# Side-chain replacements in a nanobody designed against an XRE family regulator

The target is an XRE family transcriptional regulator from Paenibacillus, possibly a single domain of the protein.

Target sequence: MYFSRGRSLLKVRLKERGIKQAELARRTGISRQMISQYANNKSSMSVEVMKTISYVLGCHMEDLYQWERHNKE

Starting nanobody (VHH), numbered sequentially rather than by an antibody scheme: QVQLQESGGGLVQAGGSLRLSCAASGSIAGIDLVGWYRQAPGKQREFVAISAGGLTIYAGSVKGRFTISRDNAKNTVYLQMNSLEPEDTAVYYCNVDLGGTEYWGQGTQVTVSA

Co-folded model of the target and the binder:
């Protein structure tokens, strides 16, 4: 069994908290372009990016993706 | 381009129910993120409910009372509001995100009397 990251939940976590992508960019130092790519599932977040974003948002790193469990059959 | 129109608002007594509808001018079948927000007089707009990829999230103040749903065949998003309280009085907006672009409705007024 293994896990893969599904869709990005960054947009959901931002909307839930009323935080705009531009504000997240300012608080994290990550470019607005990269924040947009993460939010729209155009680029994958590194572990370091996930830690930084989750810390700023006050959520867990695993809350940033809809993880999928895969079993052998 | 998507145009959204909310309906179903009105005056209701506390403890009552309303169902809000948000009709879209185009297909919503490919839209992964839909939501409802509200704005009370003098306050900032706050999220009420979000539906994304099988995930449904509610604001704590409405959890257990409100249910977001959608009917892709009718291109409509719904918000069922039960056990309404005066604190739920606000203009309610629907929101969709399609291809990175946000679309908002004009809002529908909900007023809950004591």
């Amino acid at each position: 069994m293994y896990f893969s990251r599904g869709r990005s939940l960054l947009k959901v976590r931002l909307k839930e908290r009323g935080i705009k992508q531009a504000e997240l960019a300012r608080r994290t130092g990550i470019s607005r372009q990269m924040i947009s790519q993460y939010a729209n599932n155009k680029s994958s977040m590194s572990v370091e990016v996930m830690k930084t974003i989750s810390y700023v948002l006050g959520c867990h790193m695993e809350d940033l993706y809809q993880w999928e469990r895969h079993n052998k059959e | 381009q998507v145009q959204l129109q909310e309906s179903g608002g009105g005056l209701v007594q506390a403890g009552g129910s309303l169902r809000l509808s948000c009709a879209a001018s185009g297909s919503i079948a490919g839209i992964d993120l839909v939501g409802w927000y509200r704005q009370a007089p003098g306050k900032q707009r706050e999220f009420v409910a979000i539906s994304a990829g099988g995930l449904t999230i509610y604001a704590g103040s409405v959890k257990g009372r409100f249910t977001i749903s959608r009917d892709n065949a009718k291109n409509t998003v719904y918000l069922q509001m039960n056990s309404l309280e005066p604190e739920d009085t606000a203009v309610y907006y629907c929101n969709v995100d399609l291809g990175g672009t946000e679309y908002w409705g004009q809002g529908t007024q909900v007023t809950v009397s004591a």

Every structure and binding outcome described here is a computational prediction, and none comes from an experiment.

Mutant 1. Asp97Ser, in the binder's CDR3, is predicted to be harmful relative to the starting design, which serves as the baseline. Asp97 lies against Lys11, on a helix of the target, and forms a salt bridge with it. Serine is shorter and uncharged, so it can offer a hydrogen bond but cannot balance the lysine's charge. The mutant has no reliable modelled pose, so the importance of the acid is an inference from the original contact. Asp97 stays.

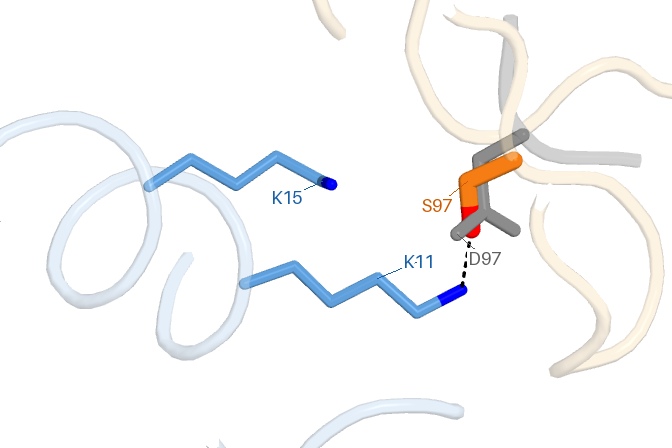
Asp97Ser beside Lys11 and Lys15, with the old side chain in gray, the new one in orange and the target's residues in blue. Each close-up shows one of several predicted models, with close polar atoms joined by dashes; some don't hold up in repeat predictions, and the text doesn't count them.

Mutant 2. With Gly53His, in CDR2, predicted binding is unchanged. The glycine only grazes the target's Arg7, whereas histidine rests against that arginine and makes a backbone hydrogen bond with the target's Gln66. There is evidently room for a side chain beside these strand residues, but the added contacts bring no clear benefit. The baseline keeps its glycine.

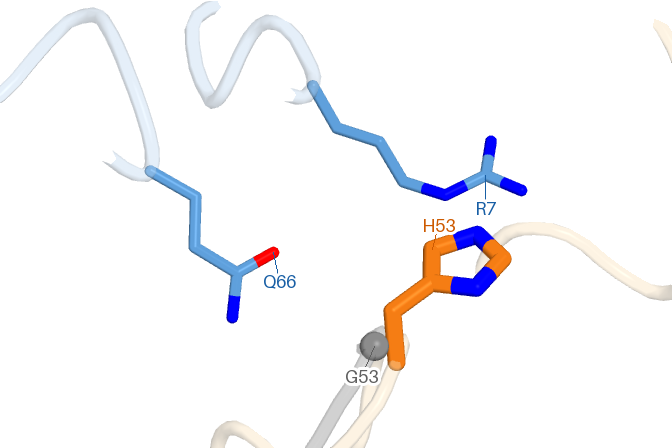
Gly53His with the target's Arg7 and Gln66.

Mutant 3. Leu33Trp, in CDR1, is expected to hurt. Leucine sits against Lys11, Val12 and Lys15 on the target helix. Although lysine ends in a charge, its hydrocarbon stem makes a good partner for an aliphatic side chain. With tryptophan, the binder cannot be placed on the target with confidence. The large, rigid indole probably does not fit the space that leucine fills, and Leu33 is retained.

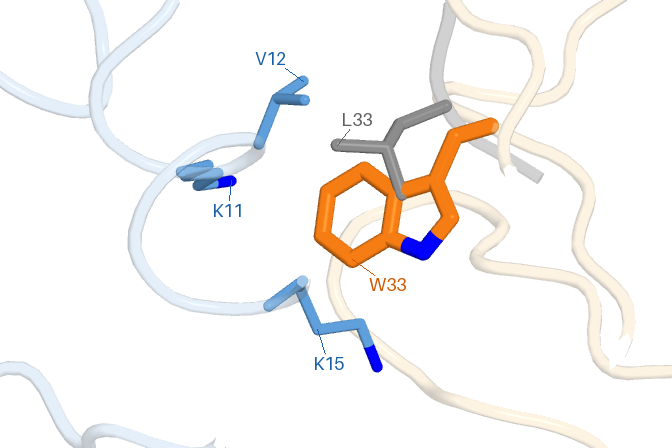
Leu33Trp with the target's Lys11, Val12 and Lys15.

Mutant 4. Asp97Trp ranks far worse than the baseline. The aspartate's salt bridge to the target's Lys11 is no longer possible, and no dependable pose emerges. Serine and tryptophan both remove the negative charge, which may be why both are unfavorable. The greater penalty here suggests that bulk adds a second problem. The replacement is discarded.

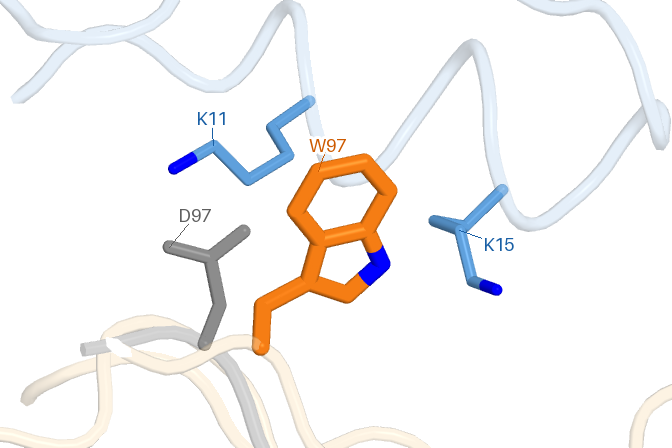
Asp97Trp with the target's Lys11 and Lys15.

Mutant 5. Glu102Asp, in CDR3, is predicted to be harmless. The side chain is one methylene shorter, yet it preserves the salt bridge to the target's Lys15, perhaps because the flexible lysine can adjust to meet it. Elsewhere, the binder's Asp32 gains a salt bridge to the target's Arg7, with no net advantage. Either acid appears to serve at position 102, and the baseline keeps glutamate.

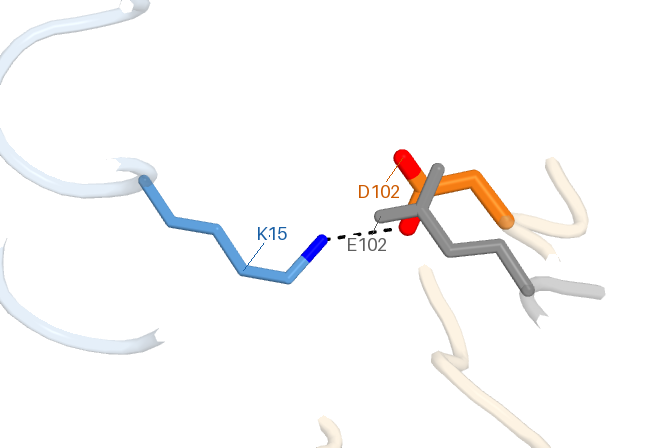
Glu102Asp with the target's Lys15.

Mutant 6. Predicted binding is sharply reduced by Ile50Arg, in CDR2. Isoleucine makes a nonpolar contact with the target's Lys15, while the arginine mutant yields no trustworthy pose. A likely explanation is that the replacement brings a long, positively charged side chain up to a residue that is itself positive, and gives up compact hydrophobic packing to do so. Ile50 remains.

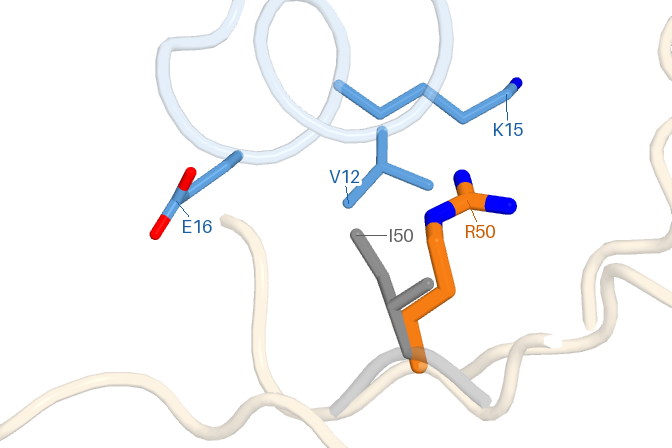
Ile50Arg, overlaid on the earlier design's pose, with the target's Val12, Lys15 and Glu16.

Mutant 7. Ala52Tyr, in CDR2, is predicted to be helpful. Alanine's methyl group scarcely reaches the target's Arg7 and Val12. The tyrosine ring lies against both of them and against Leu9, and the residue also forms a hydrogen bond to the target's Asn41. Leucine, valine and the stem of arginine together offer a largely nonpolar surface, and covering it with an aromatic ring plausibly accounts for the gain. This mutant becomes the baseline.

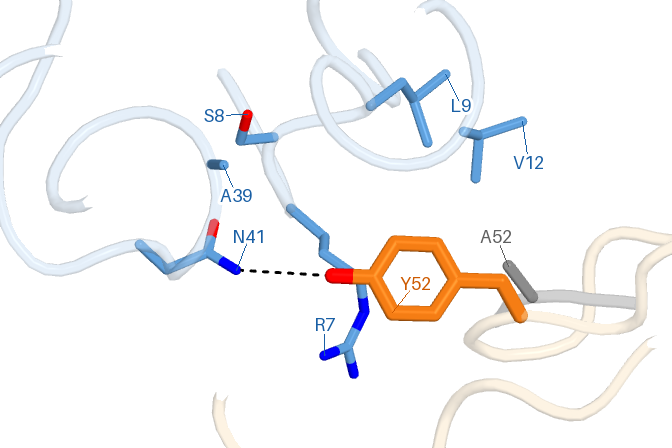
Ala52Tyr with the target's Arg7, Ser8, Leu9, Val12, Ala39 and Asn41.

Mutant 8. Leu33Tyr/Asp97Trp, which alters CDR1 and CDR3 together, is expected to hurt badly. In the current baseline, Leu33 contacts the target's Lys11 and Lys15, while Asp97 leans on Lys11 and forms salt bridges with both lysines. With aromatic rings at the two positions, the model finds no convincing pose. Asp97Trp was already very unfavorable alone, so it may explain the whole loss, and the effect of Tyr33 cannot be separated out. Neither replacement is kept.

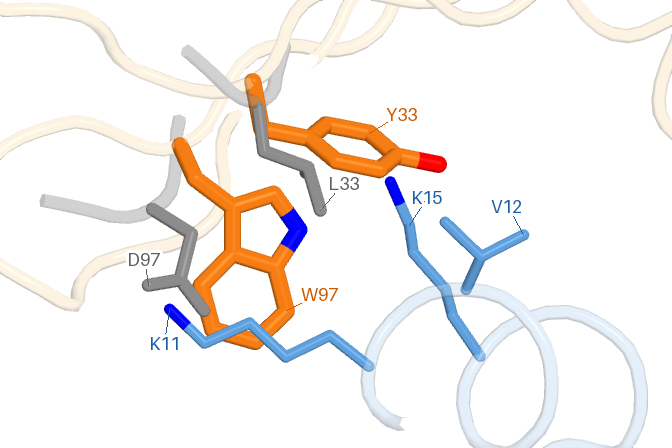
Leu33Tyr/Asp97Trp with the target's Lys11, Val12 and Lys15.

Mutant 9. Gly100Ser, in CDR3, ranks about level with the baseline. Glycine brushes the target's Lys11 and Asn40, and serine makes no lasting contact with the target at all. The loop appears to tolerate a small side chain here, but the short hydroxyl group finds no steady partner. The replacement is not adopted.

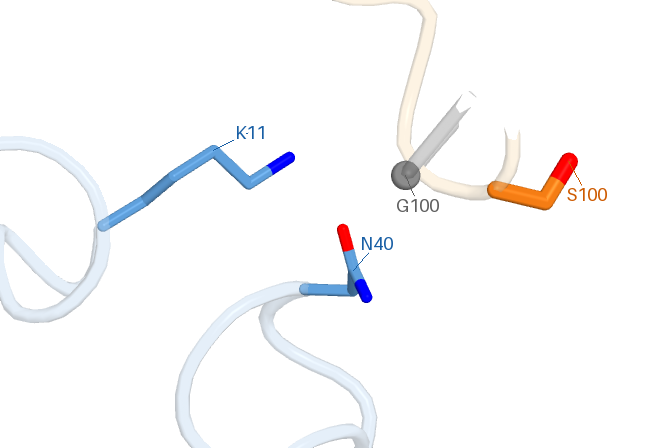
Gly100Ser with the target's Lys11 and Asn40.

Mutant 10. Predicted binding is improved by Ile57Phe, in CDR2. In the baseline, isoleucine has only glancing contact with the target's Val12, Arg13 and Glu16. Phenylalanine settles onto Leu9 and Val12, the same nonpolar patch that the binder's Tyr52 touches. The surrounding contacts also shift. The binder's Ile50 now reaches Val12, its Leu55 moves from Leu9 to Gln66, and its Glu102 gains a salt bridge to Lys20, while Asp97 loses both its packing and its salt bridge with Lys11. Fuller coverage of the nonpolar patch is a reasonable explanation for the gain, although the rearrangement may contribute. The baseline now carries Tyr52 and Phe57.

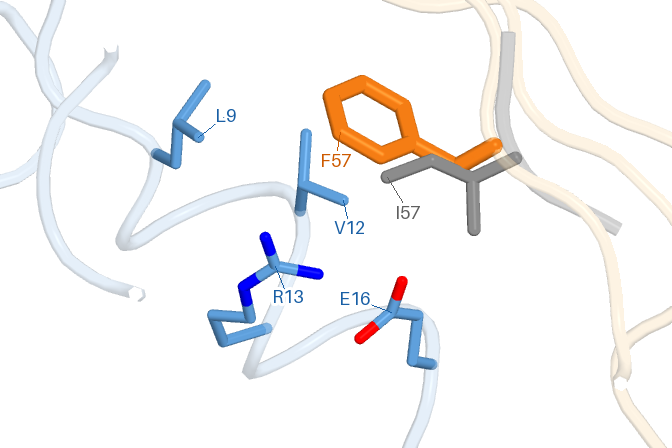
Ile57Phe with the target's Leu9, Val12, Arg13 and Glu16.

Mutant 11. The CDR3 pair Leu98Ile/Gly100Asp is expected to help. Neither original residue has a persistent contact with the target in the baseline, and Ile98 has none either. Asp100, however, forms hydrogen bonds with the target's Gln21, Ser36 and Asn40, whose amide and hydroxyl groups are natural donors for a carboxylate. Further hydrogen bonds appear from the binder's Tyr52 to the backbone of Ser8, from its Asn95 to Lys15, and from the backbone of its Gly99 to Lys11. The contacts suggest that aspartate engages a polar site that serine did not hold in mutant 9. Neither replacement is tested alone, though, and Ile98 could influence the shape of the loop, so the credit belongs to the pair. Both enter the baseline.

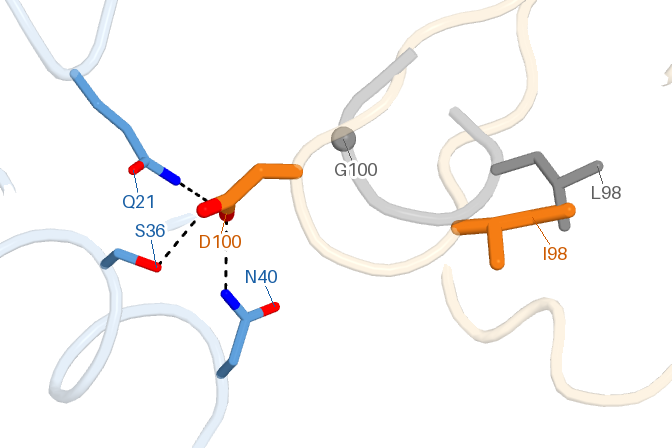
Leu98Ile/Gly100Asp with the target's Gln21, Ser36 and Asn40.

Mutant 12. Leu55Thr, in CDR2, leaves predicted binding unchanged. Leucine rests on the target's Gln66, which the shorter, more polar threonine hardly touches. The binder also loses the contact of Ile50 with Lys15 and the hydrogen bond from Tyr52 to the Ser8 backbone. Since these losses carry no evident cost, the contact with Gln66 seems to be a minor one. Leu55 stays in the baseline.

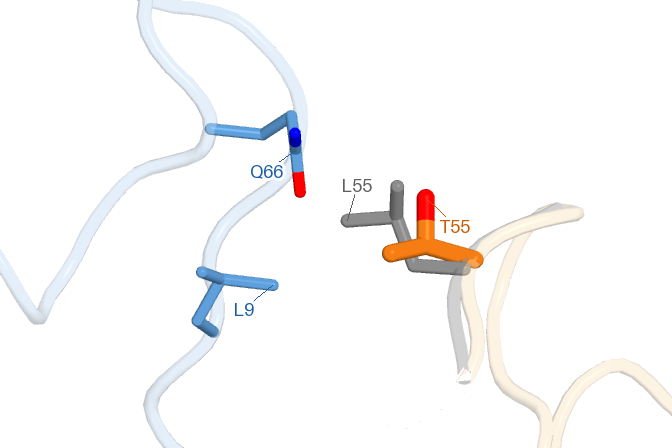
Leu55Thr with the target's Leu9 and Gln66.

Mutant 13. Asp32Thr, in CDR1, is predicted to be harmless. The baseline's salt bridge from Asp32 to the target's Arg7 disappears, and threonine makes no stable contact in its place. The Ile50 contact with Lys15 and the Tyr52 bond to Ser8 again drop out. A salt bridge can be worth little when its partners are well solvated apart, and that may be the case here. Asp32 is left in place.

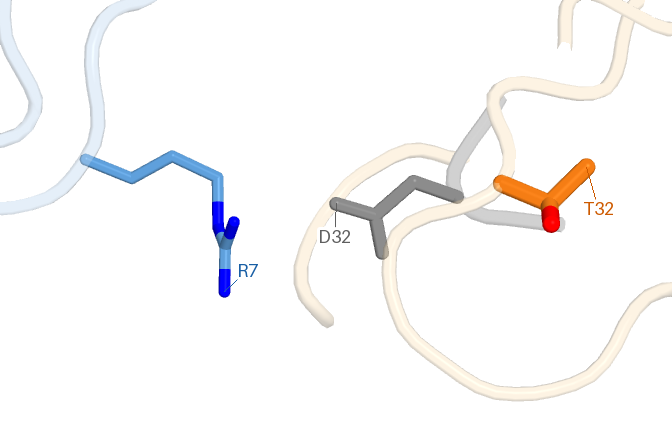
Asp32Thr with the target's Arg7.

Mutant 14. Phe57Glu, in CDR2, is predicted to be harmful. The ring's packing against the target's Leu9 and Val12 gives way to a salt bridge with Arg13, which also puts the new carboxylate near the like charge of the target's Glu16. The binder's Leu55 shifts from Gln66 back to Leu9, and Tyr52 loses its bond to Ser8. The new ion pair apparently cannot compensate for the lost nonpolar contact and the nearby repulsion. Taken with the isoleucine result, this suggests that position 57 is best used to cover Leu9 and Val12. Phe57 is retained.

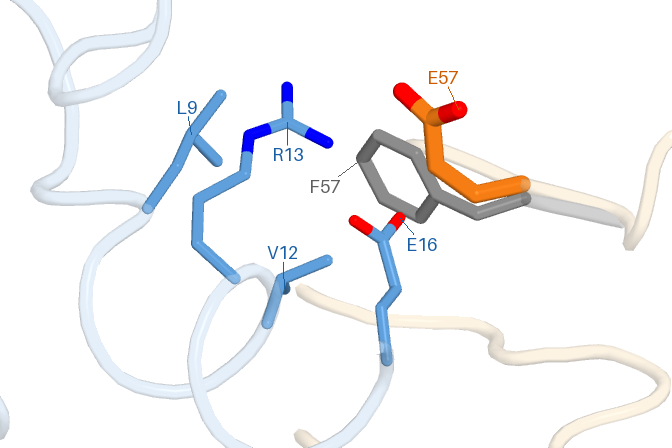
Phe57Glu with the target's Leu9, Val12, Arg13 and Glu16.

Mutant 15. Leu55Thr/Asn95Asp, spanning CDR2 and CDR3, is expected neither to help nor to hurt. Thr55 again draws back from the target's Gln66, and the same Ile50 and Tyr52 contacts lapse as in mutant 12. At position 95, a hydrogen bond to the target's Lys15 becomes a salt bridge. Because Leu55Thr alone is neutral, the added charge appears to do little, perhaps because the binder's Asp97 and Glu102 already pair with that lysine. The baseline stands.

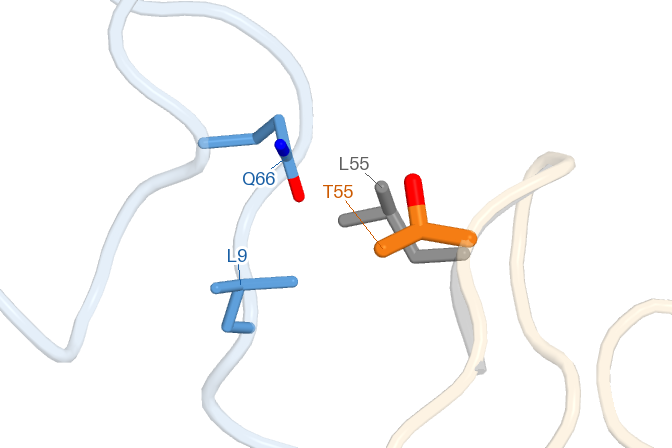
The Leu55Thr replacement of this mutant, with the target's Leu9 and Gln66.

Mutant 16. Predicted binding is unchanged with Asp32Asn, in CDR1. Asparagine keeps roughly the shape of aspartate but lacks its charge. It gives up the salt bridge to the target's Arg7 and finds no other steady partner, and the binder's Tyr52 loses its bond to Ser8. Threonine and asparagine thus agree in suggesting that the charge at position 32 is dispensable. With nothing gained, the baseline keeps Asp32.

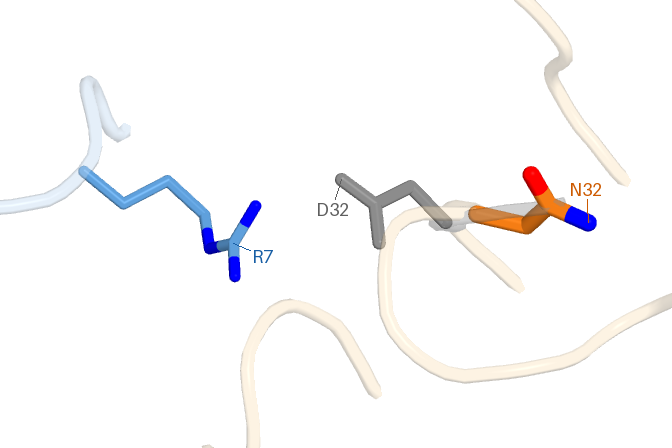
Asp32Asn with the target's Arg7.

Mutant 17. Tyr52Phe, in CDR2, ranks about the same as the baseline. Removing the hydroxyl eliminates the hydrogen bond to the backbone of the target's Ser8, but the ring still lies against Arg7, Leu9 and Val12. The binder's Asp32 also picks up a salt bridge to Lys11. The comparison suggests that the advantage over alanine in mutant 7 comes mainly from the ring, and it fits the other mutants that lose the Ser8 bond without penalty. Tyrosine is kept.

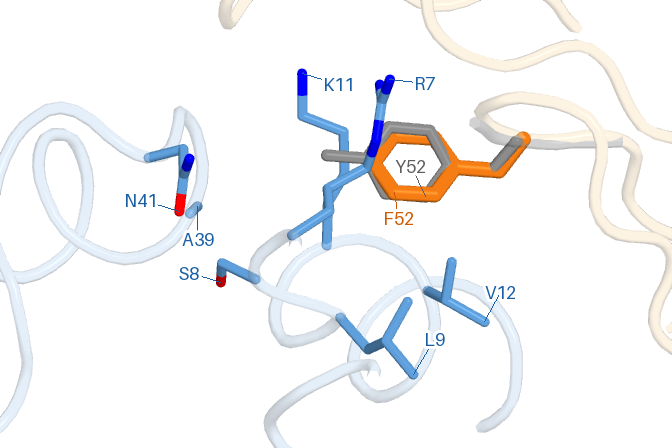
Tyr52Phe with the target's Arg7, Ser8, Leu9, Lys11, Val12, Ala39 and Asn41.

Mutant 18. Gly53Glu, in CDR2, makes no clear difference to predicted binding. Glycine only skims the target's Arg7 and Gln66, whereas glutamate lies along Arg7 and forms a salt bridge with it. At the same time the binder's Asp32 loses its own bridge to Arg7, and Tyr52 loses its bond to Ser8. The arginine in effect trades one acidic partner for another. As with histidine, extra contact from position 53 brings no evident reward, and glycine remains.

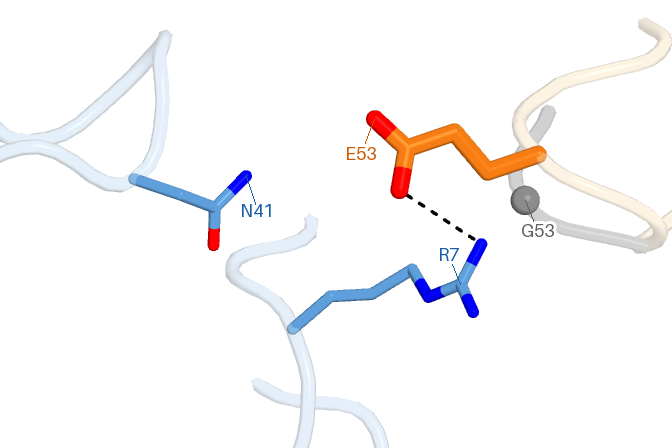
Gly53Glu with the target's Arg7 and Asn41.

The best design overall is mutant 11, which carries Ala52Tyr/Ile57Phe/Leu98Ile/Gly100Asp. It ranks far better than the starting nanobody, and its interface is predicted with confidence.

Final sequence: QVQLQESGGGLVQAGGSLRLSCAASGSIAGIDLVGWYRQAPGKQREFVAISYGGLTFYAGSVKGRFTISRDNAKNTVYLQMNSLEPEDTAVYYCNVDIGDTEYWGQGTQVTVSA

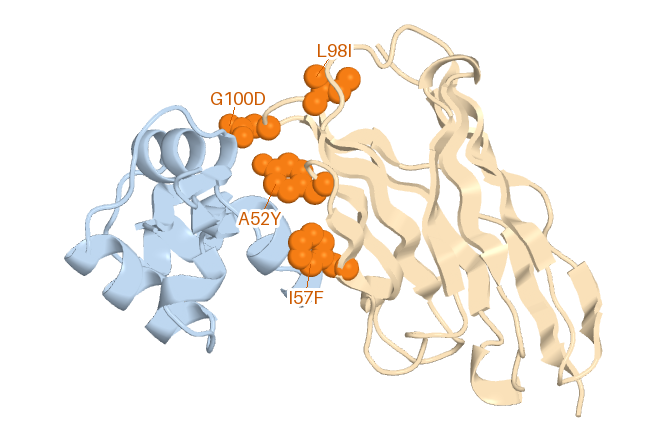
The whole final complex, with the target in pale blue, the binder in pale orange and the side chains that differ from the start as orange spheres.

The predictions favor a binder that covers the target's Leu9 and Val12 with aromatic rings from CDR2. Tyrosine or phenylalanine serves at position 52, where the ring also meets Arg7, and phenylalanine is the best of the residues tried at 57. Beside them, the models favor aliphatic side chains of moderate size: Leu33 against the target's Lys11 and Lys15, and Ile50 against Val12 and Lys15. The framework residue Phe47 contacts the target's Glu16, but its contribution is untested.

From CDR3, the predictions favor acidic and polar groups. In the final model, Asp97 pairs with the target's Lys15 and Glu102 with Lys15 and Lys20, although aspartate at 102 did equally well in the starting design. Asp100, introduced together with Ile98, bonds to the target's Gln21, Ser36 and Asn40. Positions 32, 53 and 55 are tolerant of the replacements tried, and additional salt bridges to Arg7 or Lys15 bring no predicted gain. The changes to avoid, on these predictions, are loss of the acid at 97, tryptophan at 33 or 97, arginine at 50 beside the target's Lys15, and an acid in place of the ring at 57 beside the target's Glu16.